# Substitutions in a helical minibinder against holo-[acyl-carrier-protein] synthase

The surface covered by this 68-residue minibinder was a patchwork of helices, strands and loops, with charged side chains scattered among hydrophobic ones. It belonged to holo-[acyl-carrier-protein] synthase from Lachnoclostridium phytofermentans.

Target sequence: MIFGIGTDMIEINRVVKACERKTFLTKIYTEQEQKLLLSDIRKAASNFAVKEAVVKMFGTGFRAIAPNEIEVLRDNLGKPYVNLYGNAEILAKEHNVERIHVSITNTKELVSAYVIGEIIRE

Starting binder sequence: NNGGISDEQRRRNEREAAELIARMERLVESGDPRDMDELFDLAILALGLTESLAAYNRVLDLVLDALQ

Predicted complex (target, then binder):
């Protein structure tokens, strides 16, 4: 059953430039994400768009959930996936959201993210 | 059509984001480096509230101005 859908679209270069400051970077990205960004800094924008899409799906914004509680990585085929920690994990469990599906699309200047939360309850 | 919040809540969120942006503008004008943590906290809150691309870009531009 679908819990909800979230989408976001952002300009890539603004996010990349903001990440030049370590304080901004560490507020938003986990250490594993920061390693990912060493190889491809443009993923800062796509990962942030996914984090935004997730909190829009929950309807909470970043009041109770910090952005680095929503970790966005890539599997061996390059497919994006989400790990949740802290308050983000608690909120997902409270709503019985057991899977979050992610899709990312880019142009040269913009990135779009789409997430679908799935409830599996019997 | 994301679901989860009402149109009234969306309008409140946009008003709150605008207030956070105005606070960010004052912090950037002050130029006090001790305000950088507050600026980033306000930015994160505003980004999570607004659905407007223009407001989103304004928040990030203010962060970039402060990094000068």
């Amino acid at each position: 059953m679908i819990f909800g859908i979230g989408t976001d679209m952002i300009e890539i270069n603004r996010v990349v430039k903001a990440c030049e400051r370590k304080t901004f970077l560490t507020k938003i990205y986990t250490e594993q994400e920061q390693k990912l960004l060493l190889s491809d800094i443009r993923k800062a924008a796509s990962n942030f768009a996914v984090k935004e899409a997730v909190v829009k799906m929950f309807g909470t914004g970043f009041r109770a959930i910090a952005p680095n509680e929503i970790e966005v990585l890539r599997d061996n085929l390059g497919k994006p996936y989400v790990n949740l920690y802290g308050n983000a994990e608690i909120l997902a469990k409270e709503h019985n959201v057991e899977r979050i599906h992610v899709s990312i699309t880019n142009t040269k200047e913009l990135v779009s993210a789409y997430v679908i939360g799935e409830i599996i309850r019997e | 059509n994301n679901g989860g919040i009402s149109d009234e809540q969306r309008r409140r969120n946009e008003r709150e984001a605008a207030e956070l942006i105005a606070r960010m503008e004052r912090l950037v004008e002050s130029g006090d480096p001790r305000d950088m943590d507050e600026l980033f906290d306000l930015a994160i809150l505003a980004l999570g509230l607004t659905e407007s691309l223009a407001a989103y870009n304004r928040v990030l531009d203010l962060v970039l101005d402060a990094l000068q």

All structures and binding outcomes here were predicted in silico from a model's assessment of the interface, and none was measured. Each design was compared with the baseline, the best sequence up to that point.

## F to V at position 40

With F to V at position 40, the design outperformed the starting sequence in silico by a wide margin. The starting binder could not be placed reliably on the target, whereas V40, in its second helix, settled against target T23, F24 and K27. The phenyl ring may have been too bulky for this spot, though there was no dependable earlier pose to compare. This design became the baseline.

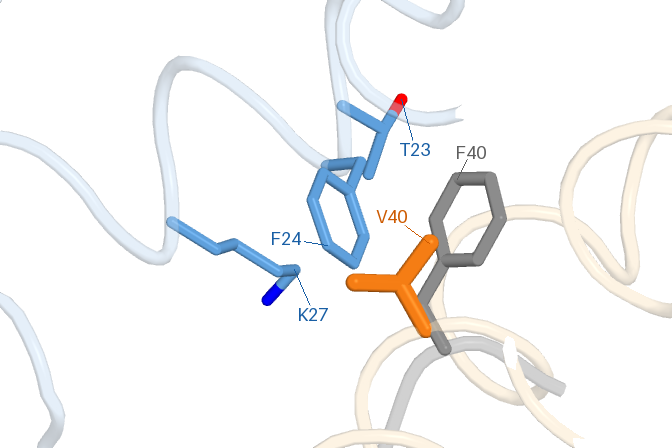
F to V at binder position 40 beside target T23, F24 and K27, with the old side chain gray, the new one orange and target residues blue. Here and below, any dashes link polar atoms that lie close in one sampled model; the text goes by what most predictions agree on, which may be fewer bonds.

## L to V at position 45

Changing L to V at position 45 left predicted binding about the same. Either side chain reached from the second helix to target R63, so leucine's extra length seemed dispensable. A hydrogen bond from binder Y56 to target K56 disappeared at little apparent cost. The baseline kept L45.

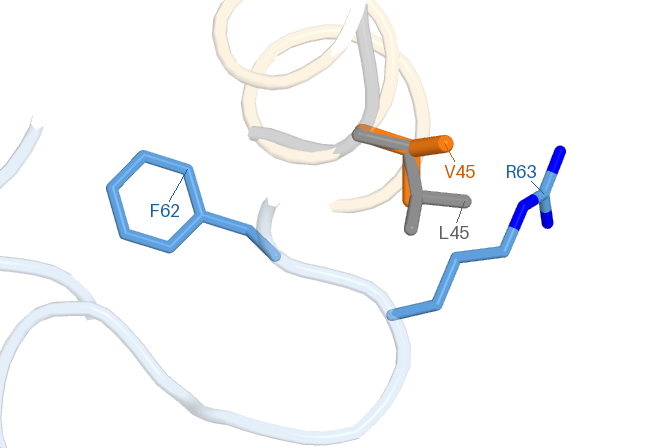
L to V at binder position 45, with target F62 and R63.

## N to H at position 57

The design carrying N to H at position 57, in the third helix, underperformed in silico. Both residues lay against target E11 and R14, but asparagine hydrogen-bonded to E11 and histidine to R14. The larger ring perhaps fitted less comfortably between these charged neighbours, and N57 stayed.

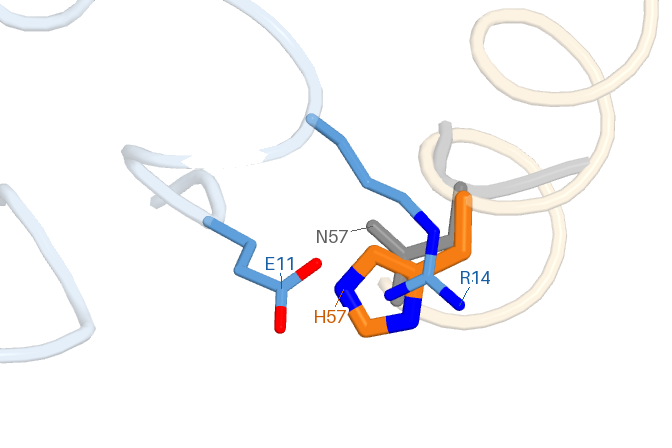
N to H at binder position 57, with target E11 and R14.

## I to A at position 44

I to A at position 44 underperformed the baseline severely in silico. From the second helix, I44 had nestled among target K27, I28, F62 and P67; with alanine, the binder no longer had a reliable placement. A methyl group was presumably too small to cover this largely hydrophobic patch.

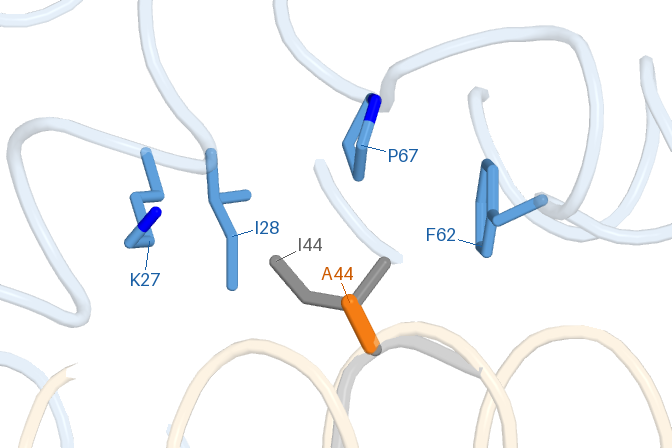
I to A at binder position 44, overlaid on the earlier design's pose, with target K27, I28, F62 and P67.

## D to N at position 61

Exchanging D for N at position 61 gave a design that underperformed in silico. D61, in the third helix, had rested against target R14 and formed a salt bridge with it, while the neutral amide offered only a hydrogen bond. Binder N57 gained a hydrogen bond to R14 as well, and binder Y56 lost its bond to target K56. The missing charge pair was the likeliest cost.

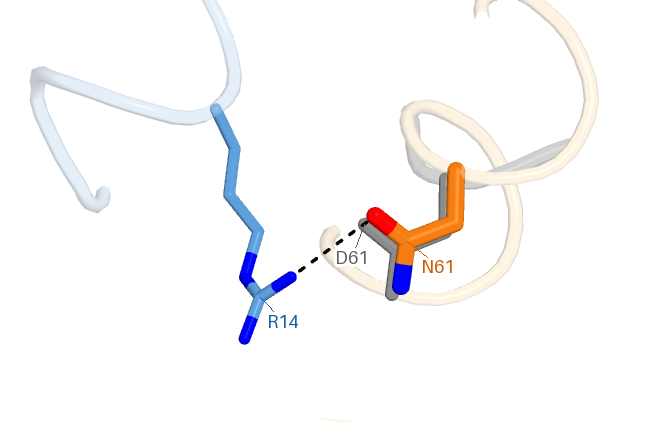
D to N at binder position 61, with target R14.

## G to D at position 48

In silico, G to D at position 48 underperformed the baseline. This second-helix glycine had only grazed target E52, G61 and F62. Aspartate contacted G61 but brought its negative charge close to E52. Binder I44 also lost contact with target K27, L53 with target I10, and Y56 its hydrogen bond to target D8, suggesting that repulsion or added bulk had disturbed the wider fit.

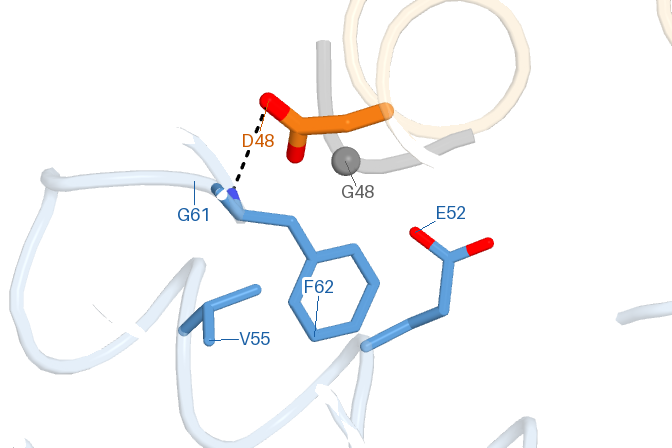
G to D at binder position 48, with target E52, V55, G61 and F62.

## Y to K at position 56

Y to K at position 56 greatly outperformed the baseline in silico. The tyrosine, in the third helix, had leaned on target D8 and I10 and hydrogen-bonded to target D8 and K56. Lysine kept the I10 contact, formed salt bridges with target D8 and E52, and donated a hydrogen bond to the backbone of target M9. Nearby, binder L53 gained packing against target L110, and binder L60 against I10.

A flexible chain tipped with a positive charge apparently suited this acidic site well enough to outweigh the nearness of the target's own K56. The substitution joined V40 in the baseline.

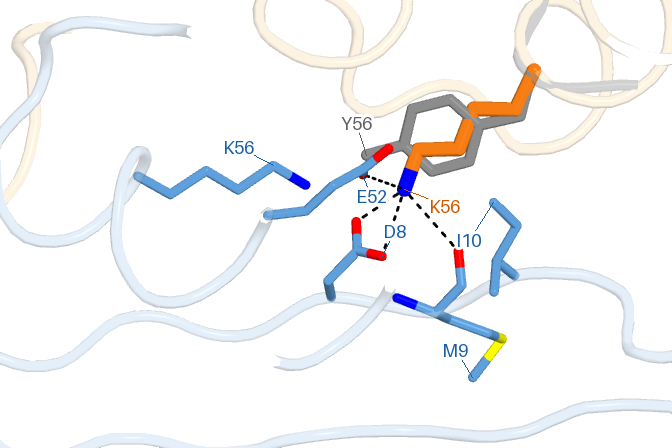
Y to K at binder position 56, with target D8, M9, I10, E52 and K56.

## K to E at position 56

Reversing that charge, K to E at position 56, underperformed in silico. Glutamate still touched target I10, but it faced D8 and E52 with a like charge, and the salt bridges and the bond to M9 were gone. New packing of binder N57 on target E11 did not compensate. This supported the idea that the site favored positive charge over a merely long, polar side chain.

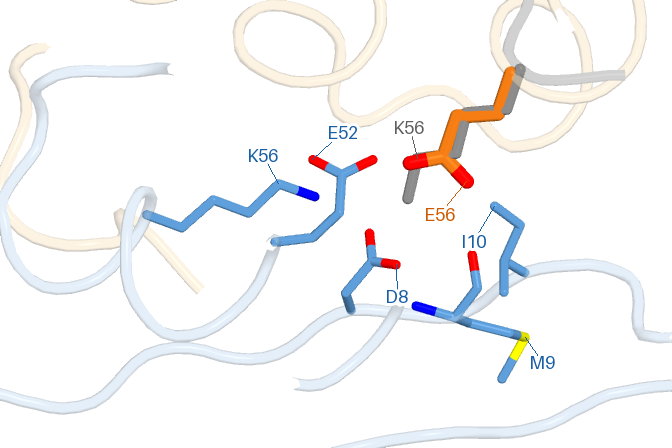
K to E at binder position 56, with target D8, M9, I10, E52 and K56.

## G to P at position 3

G to P at position 3 performed on a par with the baseline in silico. The glycine, in the binder's N-terminal loop, had brushed target F3 and M57, and proline made no persistent contact. Those glancing interactions seemed to matter little, and the substitution was not kept.

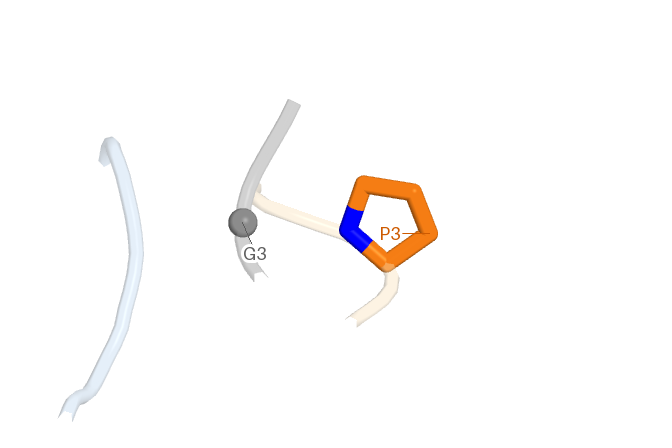
G to P at binder position 3, with the old binder overlaid on the new pose and no target residue near enough to draw.

## I to M at position 44

The design with I to M at position 44 underperformed in silico. Methionine retained the contacts with target K27, I28 and P67 but lost F62. Hydrophobicity alone seemed insufficient, with the flexible, unbranched chain covering the patch less completely.

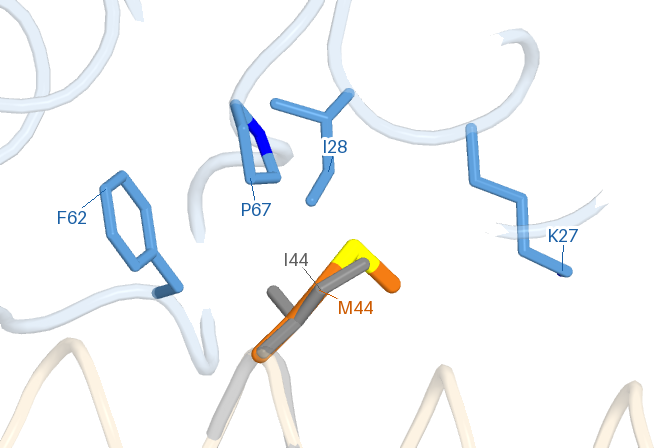
I to M at binder position 44, with target K27, I28, F62 and P67.

## I to L at position 44

I to L at position 44, a swap between isomers, also underperformed in silico. Leucine held on to target I28 and P67 and reached F48, but gave up K27 and F62. Since the volume was unchanged, shape was the probable cause, and the loss of F62 was shared with methionine.

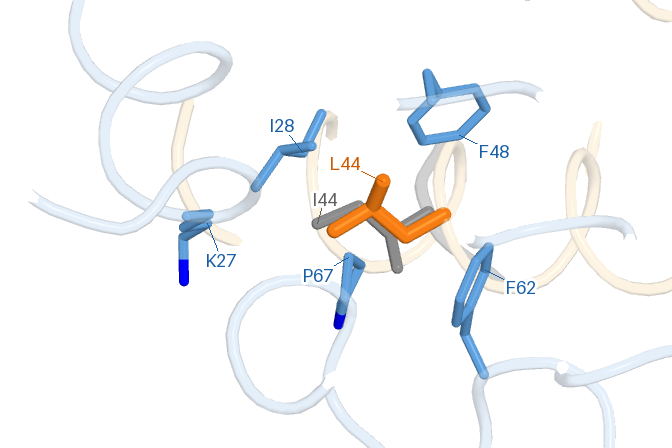
I to L at binder position 44, with target K27, I28, F48, F62 and P67.

## M to S at position 36 and D to Y at position 61

Together, M to S at position 36 and D to Y at position 61 underperformed in silico. In the second helix, methionine's packing on target T23 gave way to a serine hydrogen bond with target R21. Tyrosine only skimmed target R14, where aspartate had made a salt bridge. Binder V40, N57 and L67 gained contacts with target R21, E11 and E20, respectively, while binder L64 lost its backbone hydrogen bond with R21. The result agreed with the earlier removal of charge at position 61, but either substitution could have contributed.

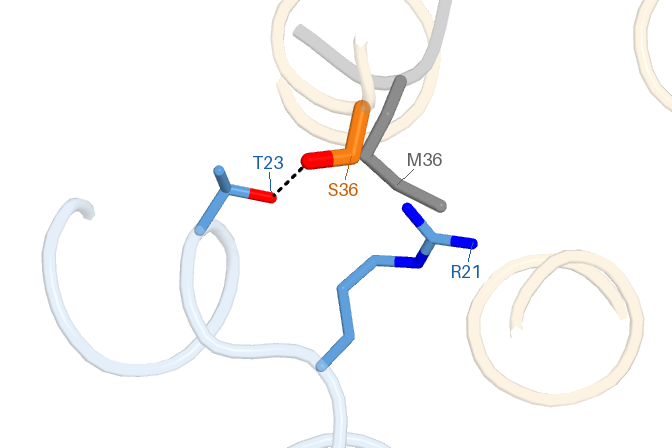
M to S at binder position 36, with target R21 and T23.

## L to K at position 47

With L to K at position 47, the design underperformed heavily in silico. Lysine preserved this second-helix position's contact with target F48 and even added a salt bridge to E52. However, binder K56 and L60 both came away from target I10, and binder L53 from L110. The new charge pair probably could not repay the lost packing and the cost of putting a charge in hydrophobic surroundings.

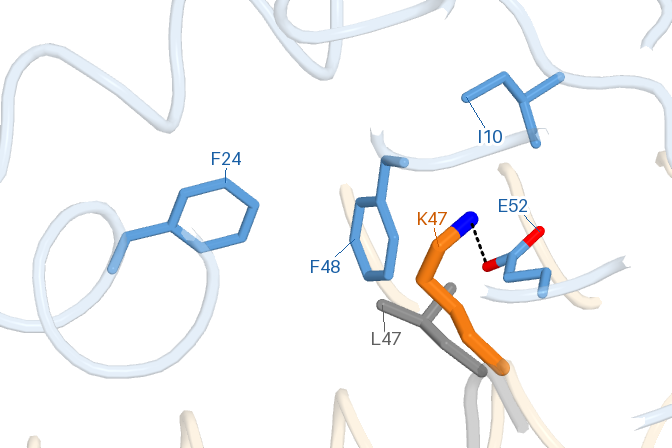
L to K at binder position 47, with target I10, F24, F48 and E52.

## N to P at position 57

N to P at position 57 underperformed the baseline in silico by a large margin. Proline lay against target R14 as asparagine had, but binder L53 lost target I10 and L110, and binder L60 lost V15. Proline lacks the backbone amide hydrogen that a helix relies on, so it plausibly distorted the third helix and displaced these leucines.

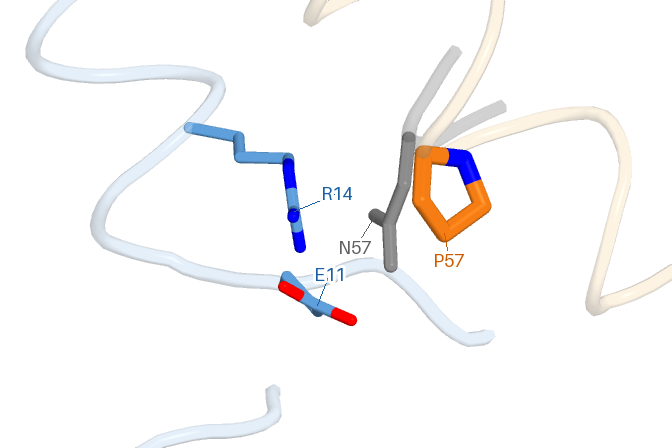
N to P at binder position 57, with target E11 and R14.

## L to F at position 53 and K to F at position 56

Combining L to F at position 53 with K to F at position 56 produced a design that underperformed in silico. F53 touched target M9 in place of I10 and L110. F56 sat against target I10 and F48, without lysine's salt bridges or its bond to the M9 backbone, and binder L60 lost I10. Aromatic packing seemed a poor exchange for the earlier arrangement, although the effects of the two substitutions could not be separated.

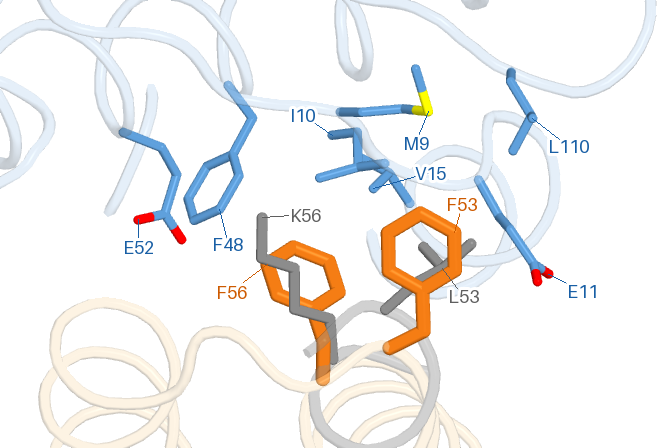
L to F at binder position 53 and K to F at position 56, with target residues including M9, I10, F48, E52 and L110.

## L to I at position 64 and L to P at position 67

The pairing of L to I at position 64 and L to P at position 67 outperformed the baseline in silico. Near the end of the third helix, I64 kept leucine's contact with target K17 and its backbone hydrogen bond with R21, and added packing on R14 and A18. In the following loop, binder P67 formed a backbone hydrogen bond with target R21, which leucine had scarcely reached. Binder N57 regained its hydrogen bond to target E11, while L60 lost contact with target V15.

Broader packing on the target helix and a stiffer tail were both plausible explanations, and neither substitution was tested alone. Both entered the baseline.

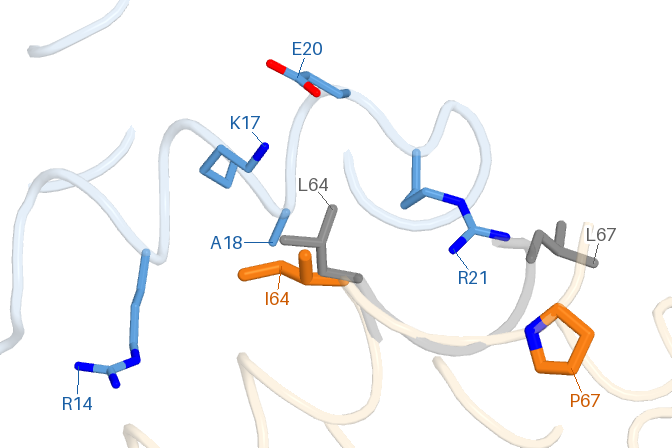
L to I at binder position 64 and L to P at position 67, with target R14, K17, A18, E20 and R21.

## A to F at position 66

A to F at position 66 roughly matched the baseline in silico. This loop residue made a backbone hydrogen bond with target R21 in either form, and the ring added no contact of its own. Binder V63 gained packing on target A18, while binder P67 lost its bond with R21. Alanine was retained.

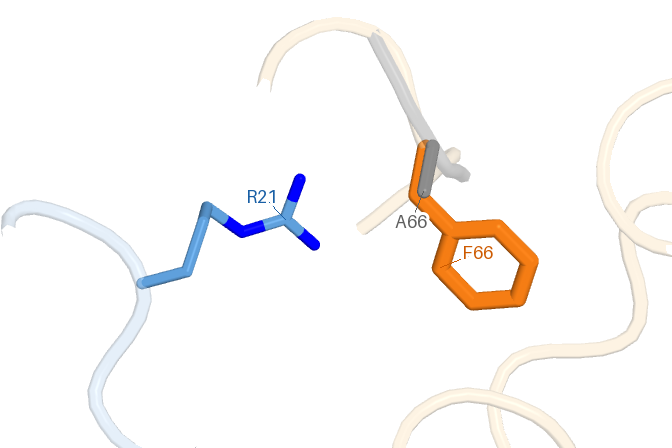
A to F at binder position 66, with target R21.

## I to Y at position 44 and Q to K at position 68

Predicted binding was essentially unchanged by I to Y at position 44 with Q to K at position 68. Tyrosine covered target I28, F62 and P67, just as isoleucine did in this baseline, and the terminal lysine rested on target R21 as glutamine had. Unlike methionine and leucine, tyrosine preserved the F62 contact, which may explain the tolerance, though offsetting effects within the pair remained possible. Neither substitution was kept.

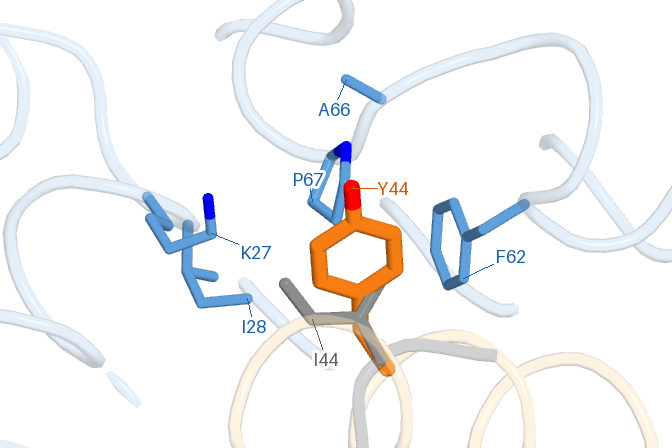
I to Y at binder position 44, with target K27, I28, F62, A66 and P67.

## G to P at position 3, revisited

On the updated baseline, G to P at position 3 again came out about level in silico. Glycine's faint contacts with target F3 and M57 vanished, and proline found no lasting partner, so the baseline stood.

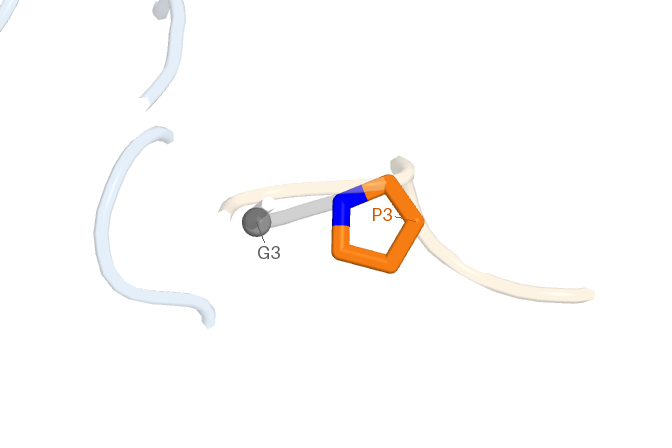
G to P at binder position 3, with the old binder superposed on the new pose and no target residue within drawing range.

## The best design and what the target favored

The best design far outperformed the start in silico and had a confidently predicted interface. It carried F to V at position 40, Y to K at position 56, L to I at position 64 and L to P at position 67.

Final binder sequence: NNGGISDEQRRRNEREAAELIARMERLVESGDPRDMDELVDLAILALGLTESLAAKNRVLDLVIDAPQ

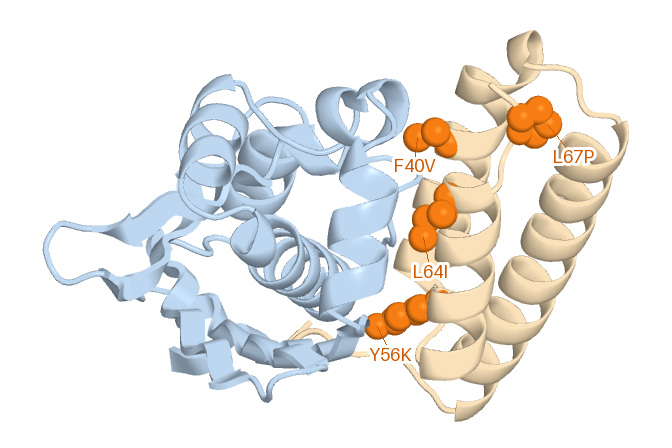
The whole final complex, with the target pale blue, the binder pale orange and side chains that differ from the start as orange spheres.

Along the binder's second helix, the predictions favored well-fitted hydrophobic side chains: a compact valine at position 40 against target T23, F24 and K27, and leucine at 47 against target F48. Position 44 appeared to need a residue that reached target F62 as well as I28 and P67, as isoleucine did, and as tyrosine did in a paired substitution.

Along the third helix, they favored complementary charges, with lysine at 56 meeting target D8 and E52 and aspartate at 61 meeting target R14. Around these, binder L53 and L60 covered target I10, and N57 hydrogen-bonded to target E11. Binder I64 and P67 were favored as a pair, in a C-terminal stretch that engaged target R21 through backbone hydrogen bonds.

The predictions disfavored phenylalanine at binder position 40; alanine, methionine or leucine at 44; acidic residues at 48 or 56; histidine or proline at 57; and loss of the charge at 61. They also strongly disfavored lysine at 47, where a new salt bridge came with the loss of neighbouring hydrophobic packing.